# Minibinder swaps against a Myroides phosphoribosyltransferase domain-containing protein

The target is a phosphoribosyltransferase domain-containing protein from Myroides.

Target sequence: MNGLMKLKKIQTKYCTNFKTLIRNKETLAENLREYLTKIGCELGKEISEEFETQNQTIITPLEESFSEKIFLPQINVIISTKDDYPYLNKGINSTIIGTNYRGYMNFNGIRGIDALTAEIRDIKLPLIKHQVDNLIIAKTVLASSCTAISLAERAYEEYRPKNLIFSAIFYSEYGIKELIEKFPQSKILFVDEPDRITESGMLIPGLGNIDERIKGVA

Starting binder: MSDSDEFDLVVDFAERVNEFHKKDNKKEILEYLKEMKDKAKGKGNHLLLKIVETILEEVEKES

Structure prediction before any mutation:
Amino acid sequence: MNGLMKLKKIQTKYCTNFKTLIRNKETLAENLREYLTKIGCELGKEISEEFETQNQTIITPLEESFSEKIFLPQINVIISTKDDYPYLNKGINSTIIGTNYRGYMNFNGIRGIDALTAEIRDIKLPLIKHQVDNLIIAKTVLASSCTAISLAERAYEEYRPKNLIFSAIFYSEYGIKELIEKFPQSKILFVDEPDRITESGMLIPGLGNIDERIKGVA
Amino acid sequence: MSDSDEFDLVVDFAERVNEFHKKDNKKEILEYLKEMKDKAKGKGNHLLLKIVETILEEVEKES
Repeated sequence: MNGLMKLKKIQTKYCTNFKTLIRNKETLAENLREYLTKIGCELGKEISEEFETQNQTIITPLEESFSEKIFLPQINVIISTKDDYPYLNKGINSTIIGTNYRGYMNFNGIRGIDALTAEIRDIKLPLIKHQVDNLIIAKTVLASSCTAISLAERAYEEYRPKNLIFSAIFYSEYGIKELIEKFPQSKILFVDEPDRITESGMLIPGLGNIDERIKGVA
Repeated sequence: MSDSDEFDLVVDFAERVNEFHKKDNKKEILEYLKEMKDKAKGKGNHLLLKIVETILEEVEKES
């Protein structure tokens, strides 16, 4: 992993196009799911661009030698909320280079001595016997960092990864600053420009309630 | 300096550091990082300073 990459803004026309279509109130739930997955695929590619390579020599079917840089083996774990699991998380998983595992956590916002037990009832954390190279925390919306921090703290404790990576589609400067302050060694990728954040934590111009829109609920 | 300007400078800095990494010149990267550290302190840009210091630690570990 490129140790010097800390922040990466993705401004490809492909990502900007689908990010804008997700904002559109007339975009149907079926298409929202598709667009989130498509951006996830691009994020998996963009994360992989920061992975290390080494020269390898191969022999073609013509018995000719060819040498080129090929990615070193990576073990990746992509963790998201349950709502992001079928779309953004799946998209990243489909394109990120390496041996990939996926999981999710669904938080109820409950804290206390028994908060871990109450929060675990809808959780999927794969068992991984090998050293994890990259823990990817995937969020469609990163307005404040509260959920992303909770995901990262719980998953980091489980996997002890070499690299902690956050990826977001819609985000605020406030949310990114919180991640940098809490996890100064982490790496953060985000799509295009940030939104403003309201006092209530809503993104403007925003995208509405994405979790409700994905389900087809108004 | 507004929060918006502070963030934009951090992003621009981070992108430039990624370009320096491609050059694979540790001396040049260290000189740039030290310059940017002083600049962040002079401007009172705490976010930039935090990122610069984190990257300096990473470069020094690679020694």

All structures and binding outcomes here are predicted, and none is measured.

## V11→L/K50→F

In the starting binder, our first template, V11 rests against target K9, and K50 against target P184. Swapping them for leucine and phenylalanine is predicted to impair binding. L11 meets target L7 and F190, F50 covers target I180 and P184, and binder T54 and E58 reach target P184 and Q185, respectively. These added contacts do not explain the loss, and the template stays.

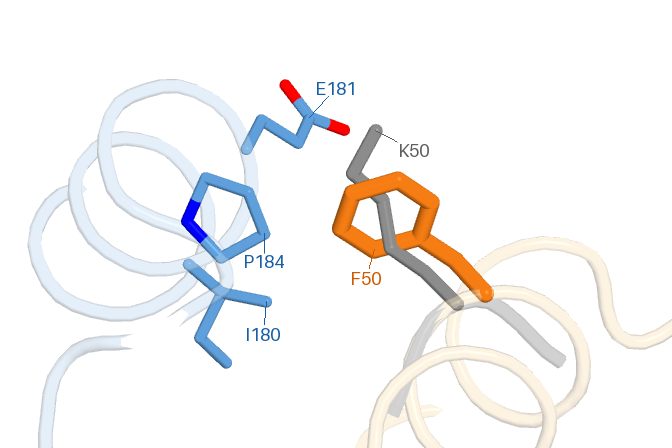
Binder K50→F near target I180, E181 and P184, with the old side chain gray, the new one orange and target residues blue. The close-ups each come from a single predicted structure, whose polar contacts are dashed; the text goes by what most predictions agree on, which may be fewer bonds.

## E6→F/L47→P/V59→R

Binder E6 forms a salt bridge with target K177, L47 lies against target K177 and I180, and V59 touches target L4. Together the swaps are predicted to impair binding severely. No reliable pose emerges. Proline may disrupt helix 3, though the lost salt bridge or a charge beside target L4 could also matter.

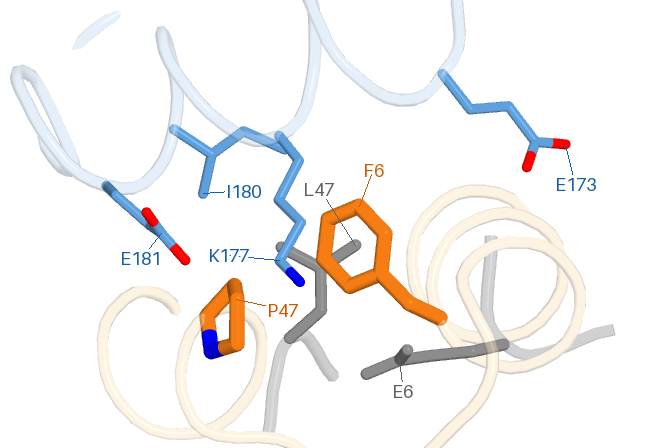
Binder L47→P/E6→F near target E173, K177, I180 and E181.

## E15→D/N18→V/I29→M

Binder E15 grazes target K9, while N18 and I29 contact target M5 and L4, respectively. This design is predicted to impair binding greatly, and it cannot be placed with confidence. Aspartate and valine are both modest helix formers, so helix 1 may suffer.

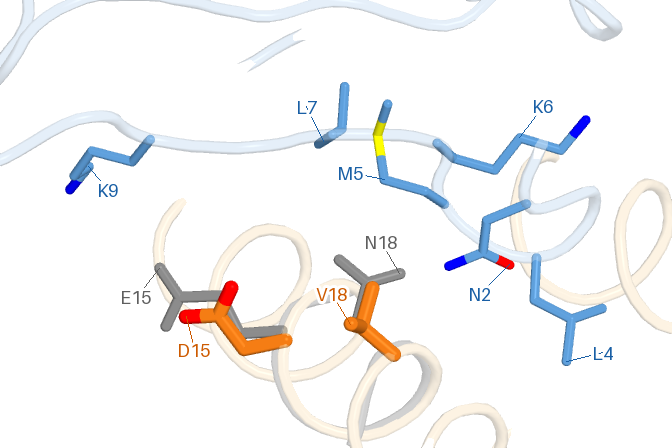
Binder N18→V/E15→D, overlaid on the template's pose, near target L4, M5, L7 and K9.

## K50→D

Binder K50, on helix 3, leans on target P184. Reversing its charge is predicted to improve binding, and this design becomes the template.

The pose shifts, and D50 forms a salt bridge with target K177 despite lying near the acidic target E181. Binder F7 gains target F190 and P194, and binder D8 trades an unfavorable approach to target E173 for a salt bridge with target K9. Binder E6 loses its bridge to target K177, and N18 its packing against target M5. Better charge pairing and fuller packing around F7 probably outweigh those losses.

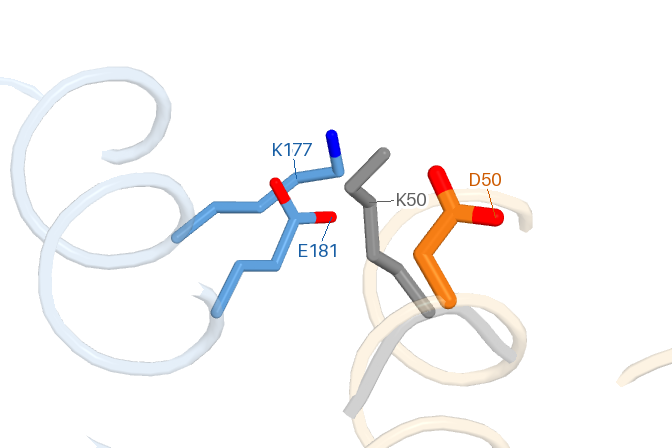
Binder K50→D near target K177 and E181, with the old binder overlaid on the new pose.

## F7→K/N18→L

Binder F7 nestles among target Y171, E173, I176, F190 and P194, and N18 hydrogen-bonds to the backbone of target M5. The pair of swaps is predicted to impair binding sharply, leaving no trustworthy pose. Lysine would bring a charge into a largely nonpolar patch, and leucine's side chain cannot hydrogen-bond. Either could be responsible.

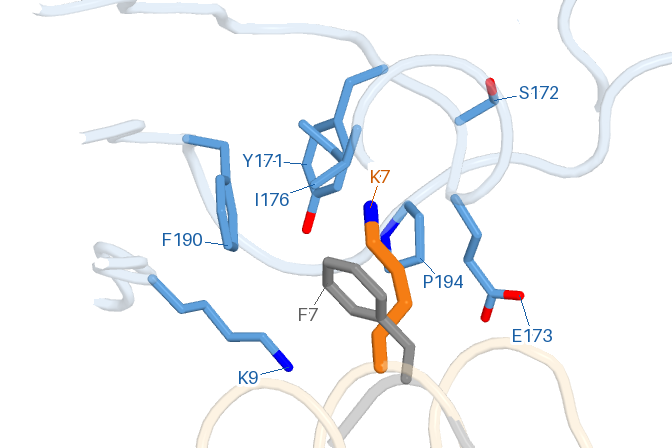
Binder F7→K, overlaid on the template's pose, near target Y171, E173, I176, F190 and P194.

## F13→E/N18→F/L47→F

Binder F13 touches target M5, N18 bonds to that residue's backbone, and L47 sits against target E173 and K177. These swaps are predicted to impair binding heavily. With the placement uncertain, the reasons are tentative: glutamate removes a nonpolar contact, and the incoming rings may crowd the interface.

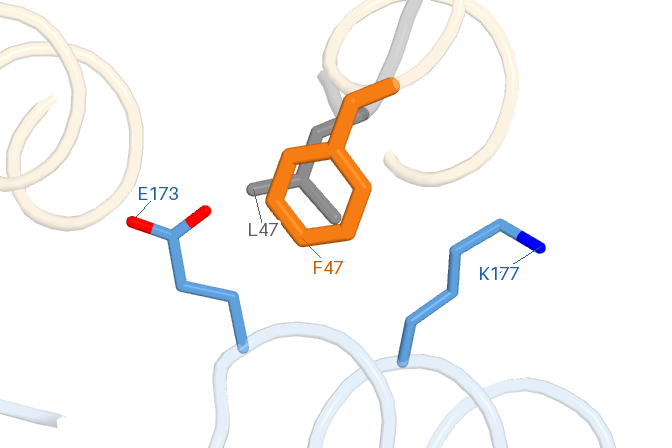
Binder L47→F, overlaid on the template's pose, near target E173 and K177.

## E6→R/E62→Q

In the template, E6 has no lasting target contact, and E62, in the terminal loop, only brushes target L4. Changing both is predicted to improve binding, so both swaps carry forward.

R6 forms a salt bridge with target E173, while Q62 rests on target N2 and hydrogen-bonds to the backbone of target N2 and G3. Binder T54 also gains target I180, and E58 a hydrogen bond to target Q185. The benefit may come from the charge pair, the added bonds or both.

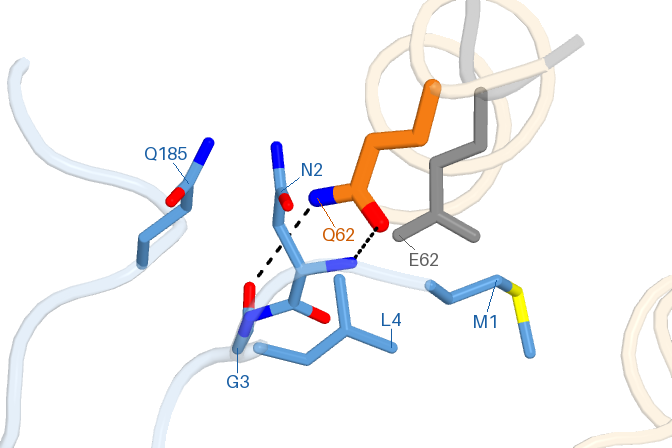
Binder E62→Q near target M1, N2, G3, L4 and Q185.

## V17→W/Q62→T

Binder V17 contacts target L4, and Q62 holds the backbone of target N2 and G3. The design is predicted to impair binding drastically, and no dependable complex forms. Tryptophan may be too large beside target L4, and threonine too short to keep glutamine's bonds.

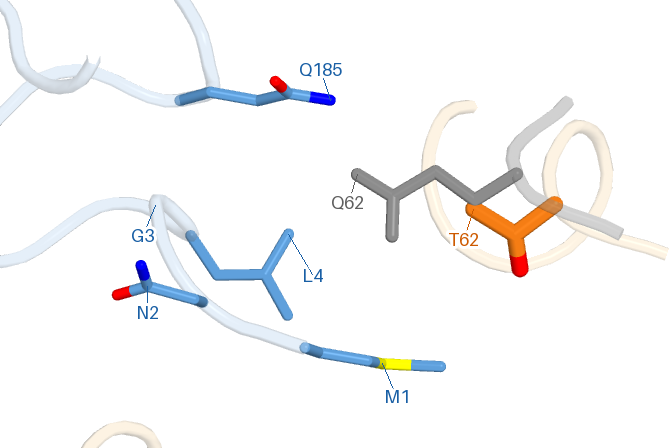
Binder Q62→T near target M1, N2, G3, L4 and Q185.

## R6→E/I29→M/D50→A

Binder R6 and D50 form salt bridges with target E173 and K177, respectively, while I29 lightly touches target M1 and L4. Replacing all three is predicted to impair binding.

E6 finds no steady partner, A50 touches target K177 without pairing charges, and M29 meets target L4. Binder H21 loses target L4, and Q62 its bond to target G3. The missing salt bridges are a likely cause, though neither is tested alone.

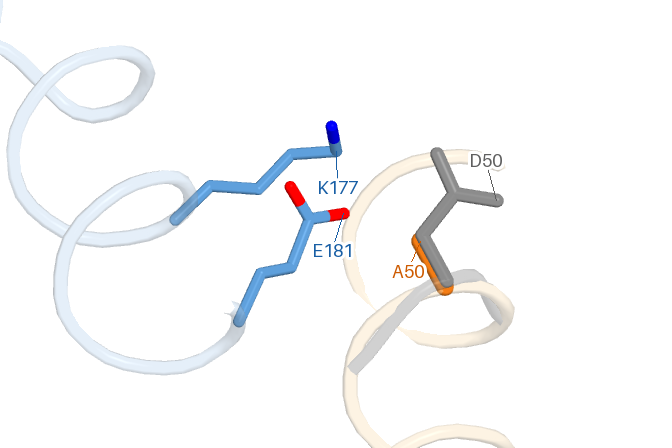
Binder D50→A near target K177 and E181.

## D3→N/D50→Q/I55→R

Binder D3 skims target E173 and R196, D50 pairs with target K177, and I55 lies against target M5. This combination is predicted to impair binding severely, and its pose is unresolved. Glutamine cannot keep the salt bridge, and arginine may sit poorly by the nonpolar target M5.

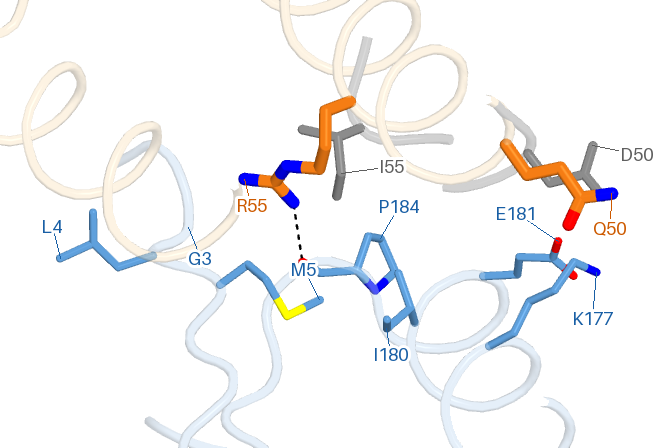
Binder I55→R/D50→Q near target L4, M5, K177, I180 and E181.

## K26→F

Binder K26, on helix 2, touches target M1. Predicted binding is essentially unchanged by the swap, so the template keeps lysine. F26 touches the same residue, suggesting that a ring adds little here.

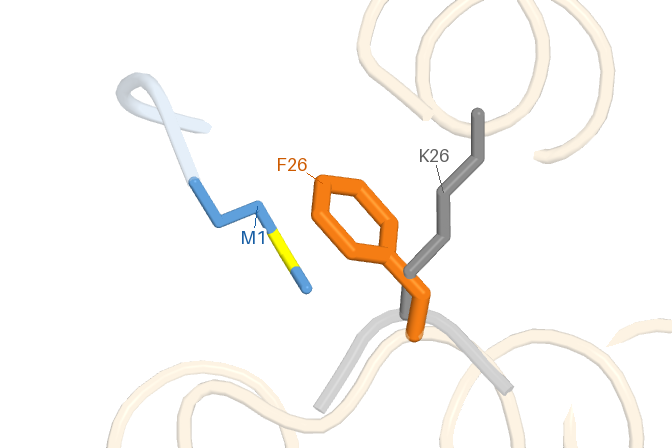
Binder K26→F near target M1.

## F7→Y/L47→F/I51→M

Binder F7 occupies the patch around target I176 and F190, L47 contacts target E173 and K177, and I51 spans target M5 and I180. The swaps are predicted to impair binding greatly. No credible pose results. Tyrosine's hydroxyl may be costly to bury, and L47→F again appears in a large loss, though never alone.

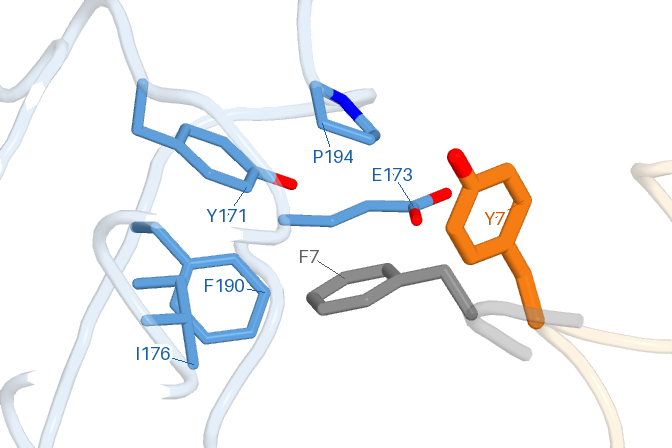
Binder F7→Y, overlaid on the template's pose, near target Y171, E173, I176, F190 and P194.

## F7→M/L47→I/E53→K

Binder F7 sits in that same patch, L47 adjoins target E173 and K177, and E53 has no steady target partner. This set is predicted to improve binding and enters the template.

M7 and I47 keep their predecessors' partners, and K53 remains unengaged. Binder S4 gains a hydrogen bond to target E193, and R6 settles against target E173, although D3 also nears that like charge. Binder T54 loses target I180, and Q62 its bond to target G3. Flexible methionine may fit the patch better, but the contacts give no clear explanation.

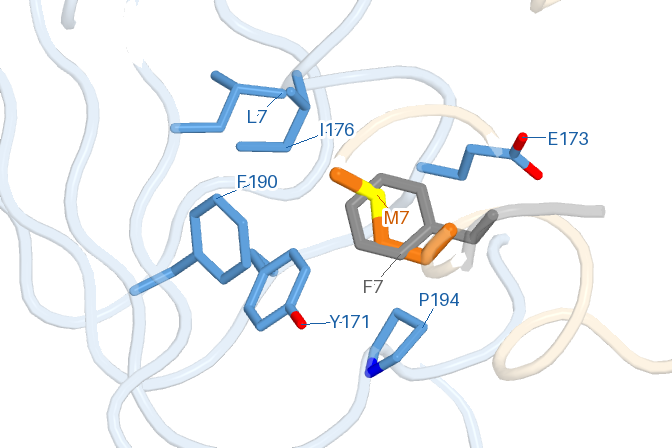
Binder F7→M near target L7, Y171, E173, I176, F190 and P194.

## H21→Y/I47→M/T54→I

Binder H21 hydrogen-bonds to the backbone of target M1 and N2 and touches target L4. Binder I47 contacts target E173 and K177, and T54 meets target E181. Swapping them is predicted to impair binding.

M47 and I54 keep those partners, but Y21 lies against target M1 and L4 without the hydrogen bonds. Binder Q62 releases target N2 and I51 loses target K177, while V10 gains target L7. A looser hold on the target's N-terminus is a plausible cause.

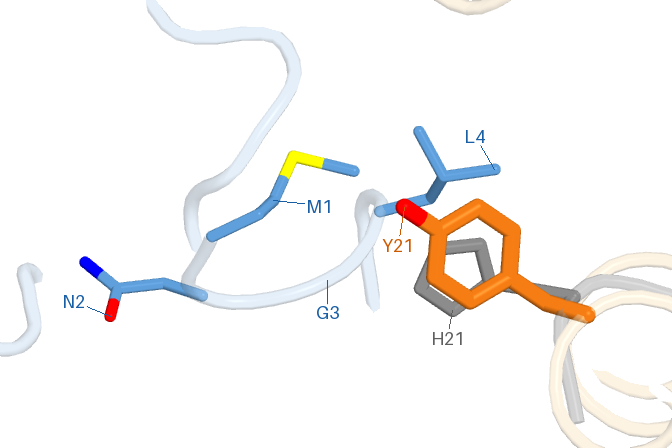
Binder H21→Y near target M1, N2, G3 and L4.

## D3→E/I55→A/E58→V

Binder D3 touches target R196 near the like-charged target E173, and I55 contacts target M5. Binder E58 lies on target P184 and Q185, hydrogen-bonding to the latter. The design is predicted to improve binding and becomes the template.

E3 rests against target E173 and R196 without the close charge clash, A55 just grazes target L4 and M5, and V58 contacts target L4, P184 and Q185. Binder N18 gains packing and a backbone bond at target L4, and S4 nestles against target E193. Binder F13 and I51 lose target M5, and H21 its bond to target M1. Eased repulsion and a closer fit around target L4 may both contribute.

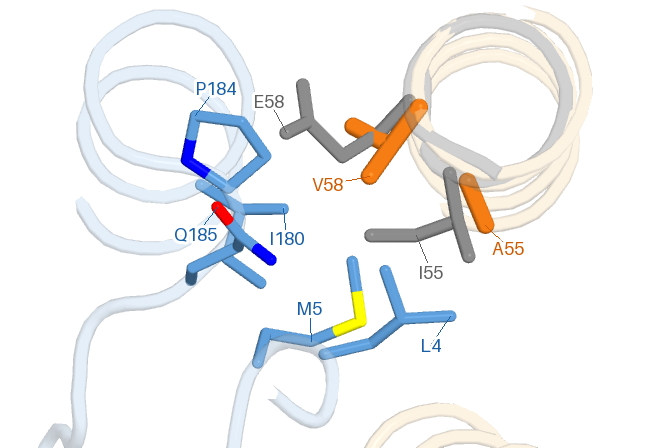
Binder E58→V/I55→A near target L4, M5, I180, P184 and Q185.

## What the predictions favor

The best design carries D3→E/E6→R/F7→M/L47→I/K50→D/E53→K/I55→A/E58→V/E62→Q. Together these are predicted to improve binding greatly over the start, with a confidently modelled interface.

Final binder: MSESDRMDLVVDFAERVNEFHKKDNKKEILEYLKEMKDKAKGKGNHILLDIVKTALEVVEKQS

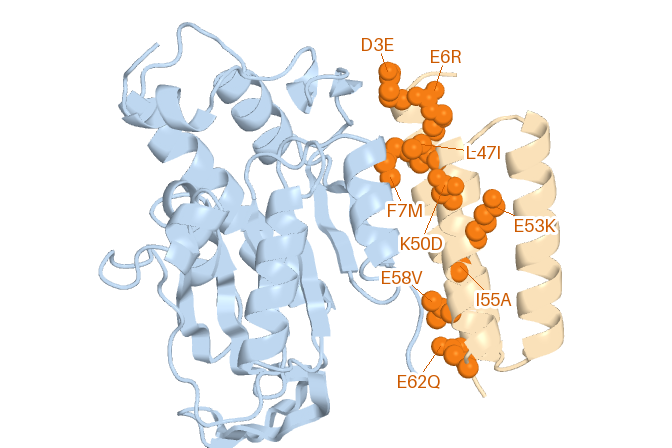
The whole final complex, with the target pale blue, the binder pale orange and side chains that differ from the start as orange spheres.

The predictions favor complementary charges on helices 1 and 3: binder R6 against target E173, D8 against target K9, and D50 against target K177. Of the retained swaps, only K50→D is tested alone.

They also favor nonpolar side chains of moderate size. Methionine or phenylalanine at binder position 7 suits the patch around target I176 and F190. Binder V11, A14 and V17 line target L4, M5 and L7, while I47, I51 and V58, with T54, follow the target from E173 to Q185. Hydrogen bonds complete the interface, from binder N18 and H21 to the target's N-terminal backbone and from S4 to target E193.

The cautions all come from combined swaps, so each is tentative. On the binder, the predictions disfavor lysine or tyrosine at 7, proline or phenylalanine at 47, tryptophan at 17, arginine at 55, and giving up the salt bridges at 6 and 50 or the hydrogen bonds at 18 and 21.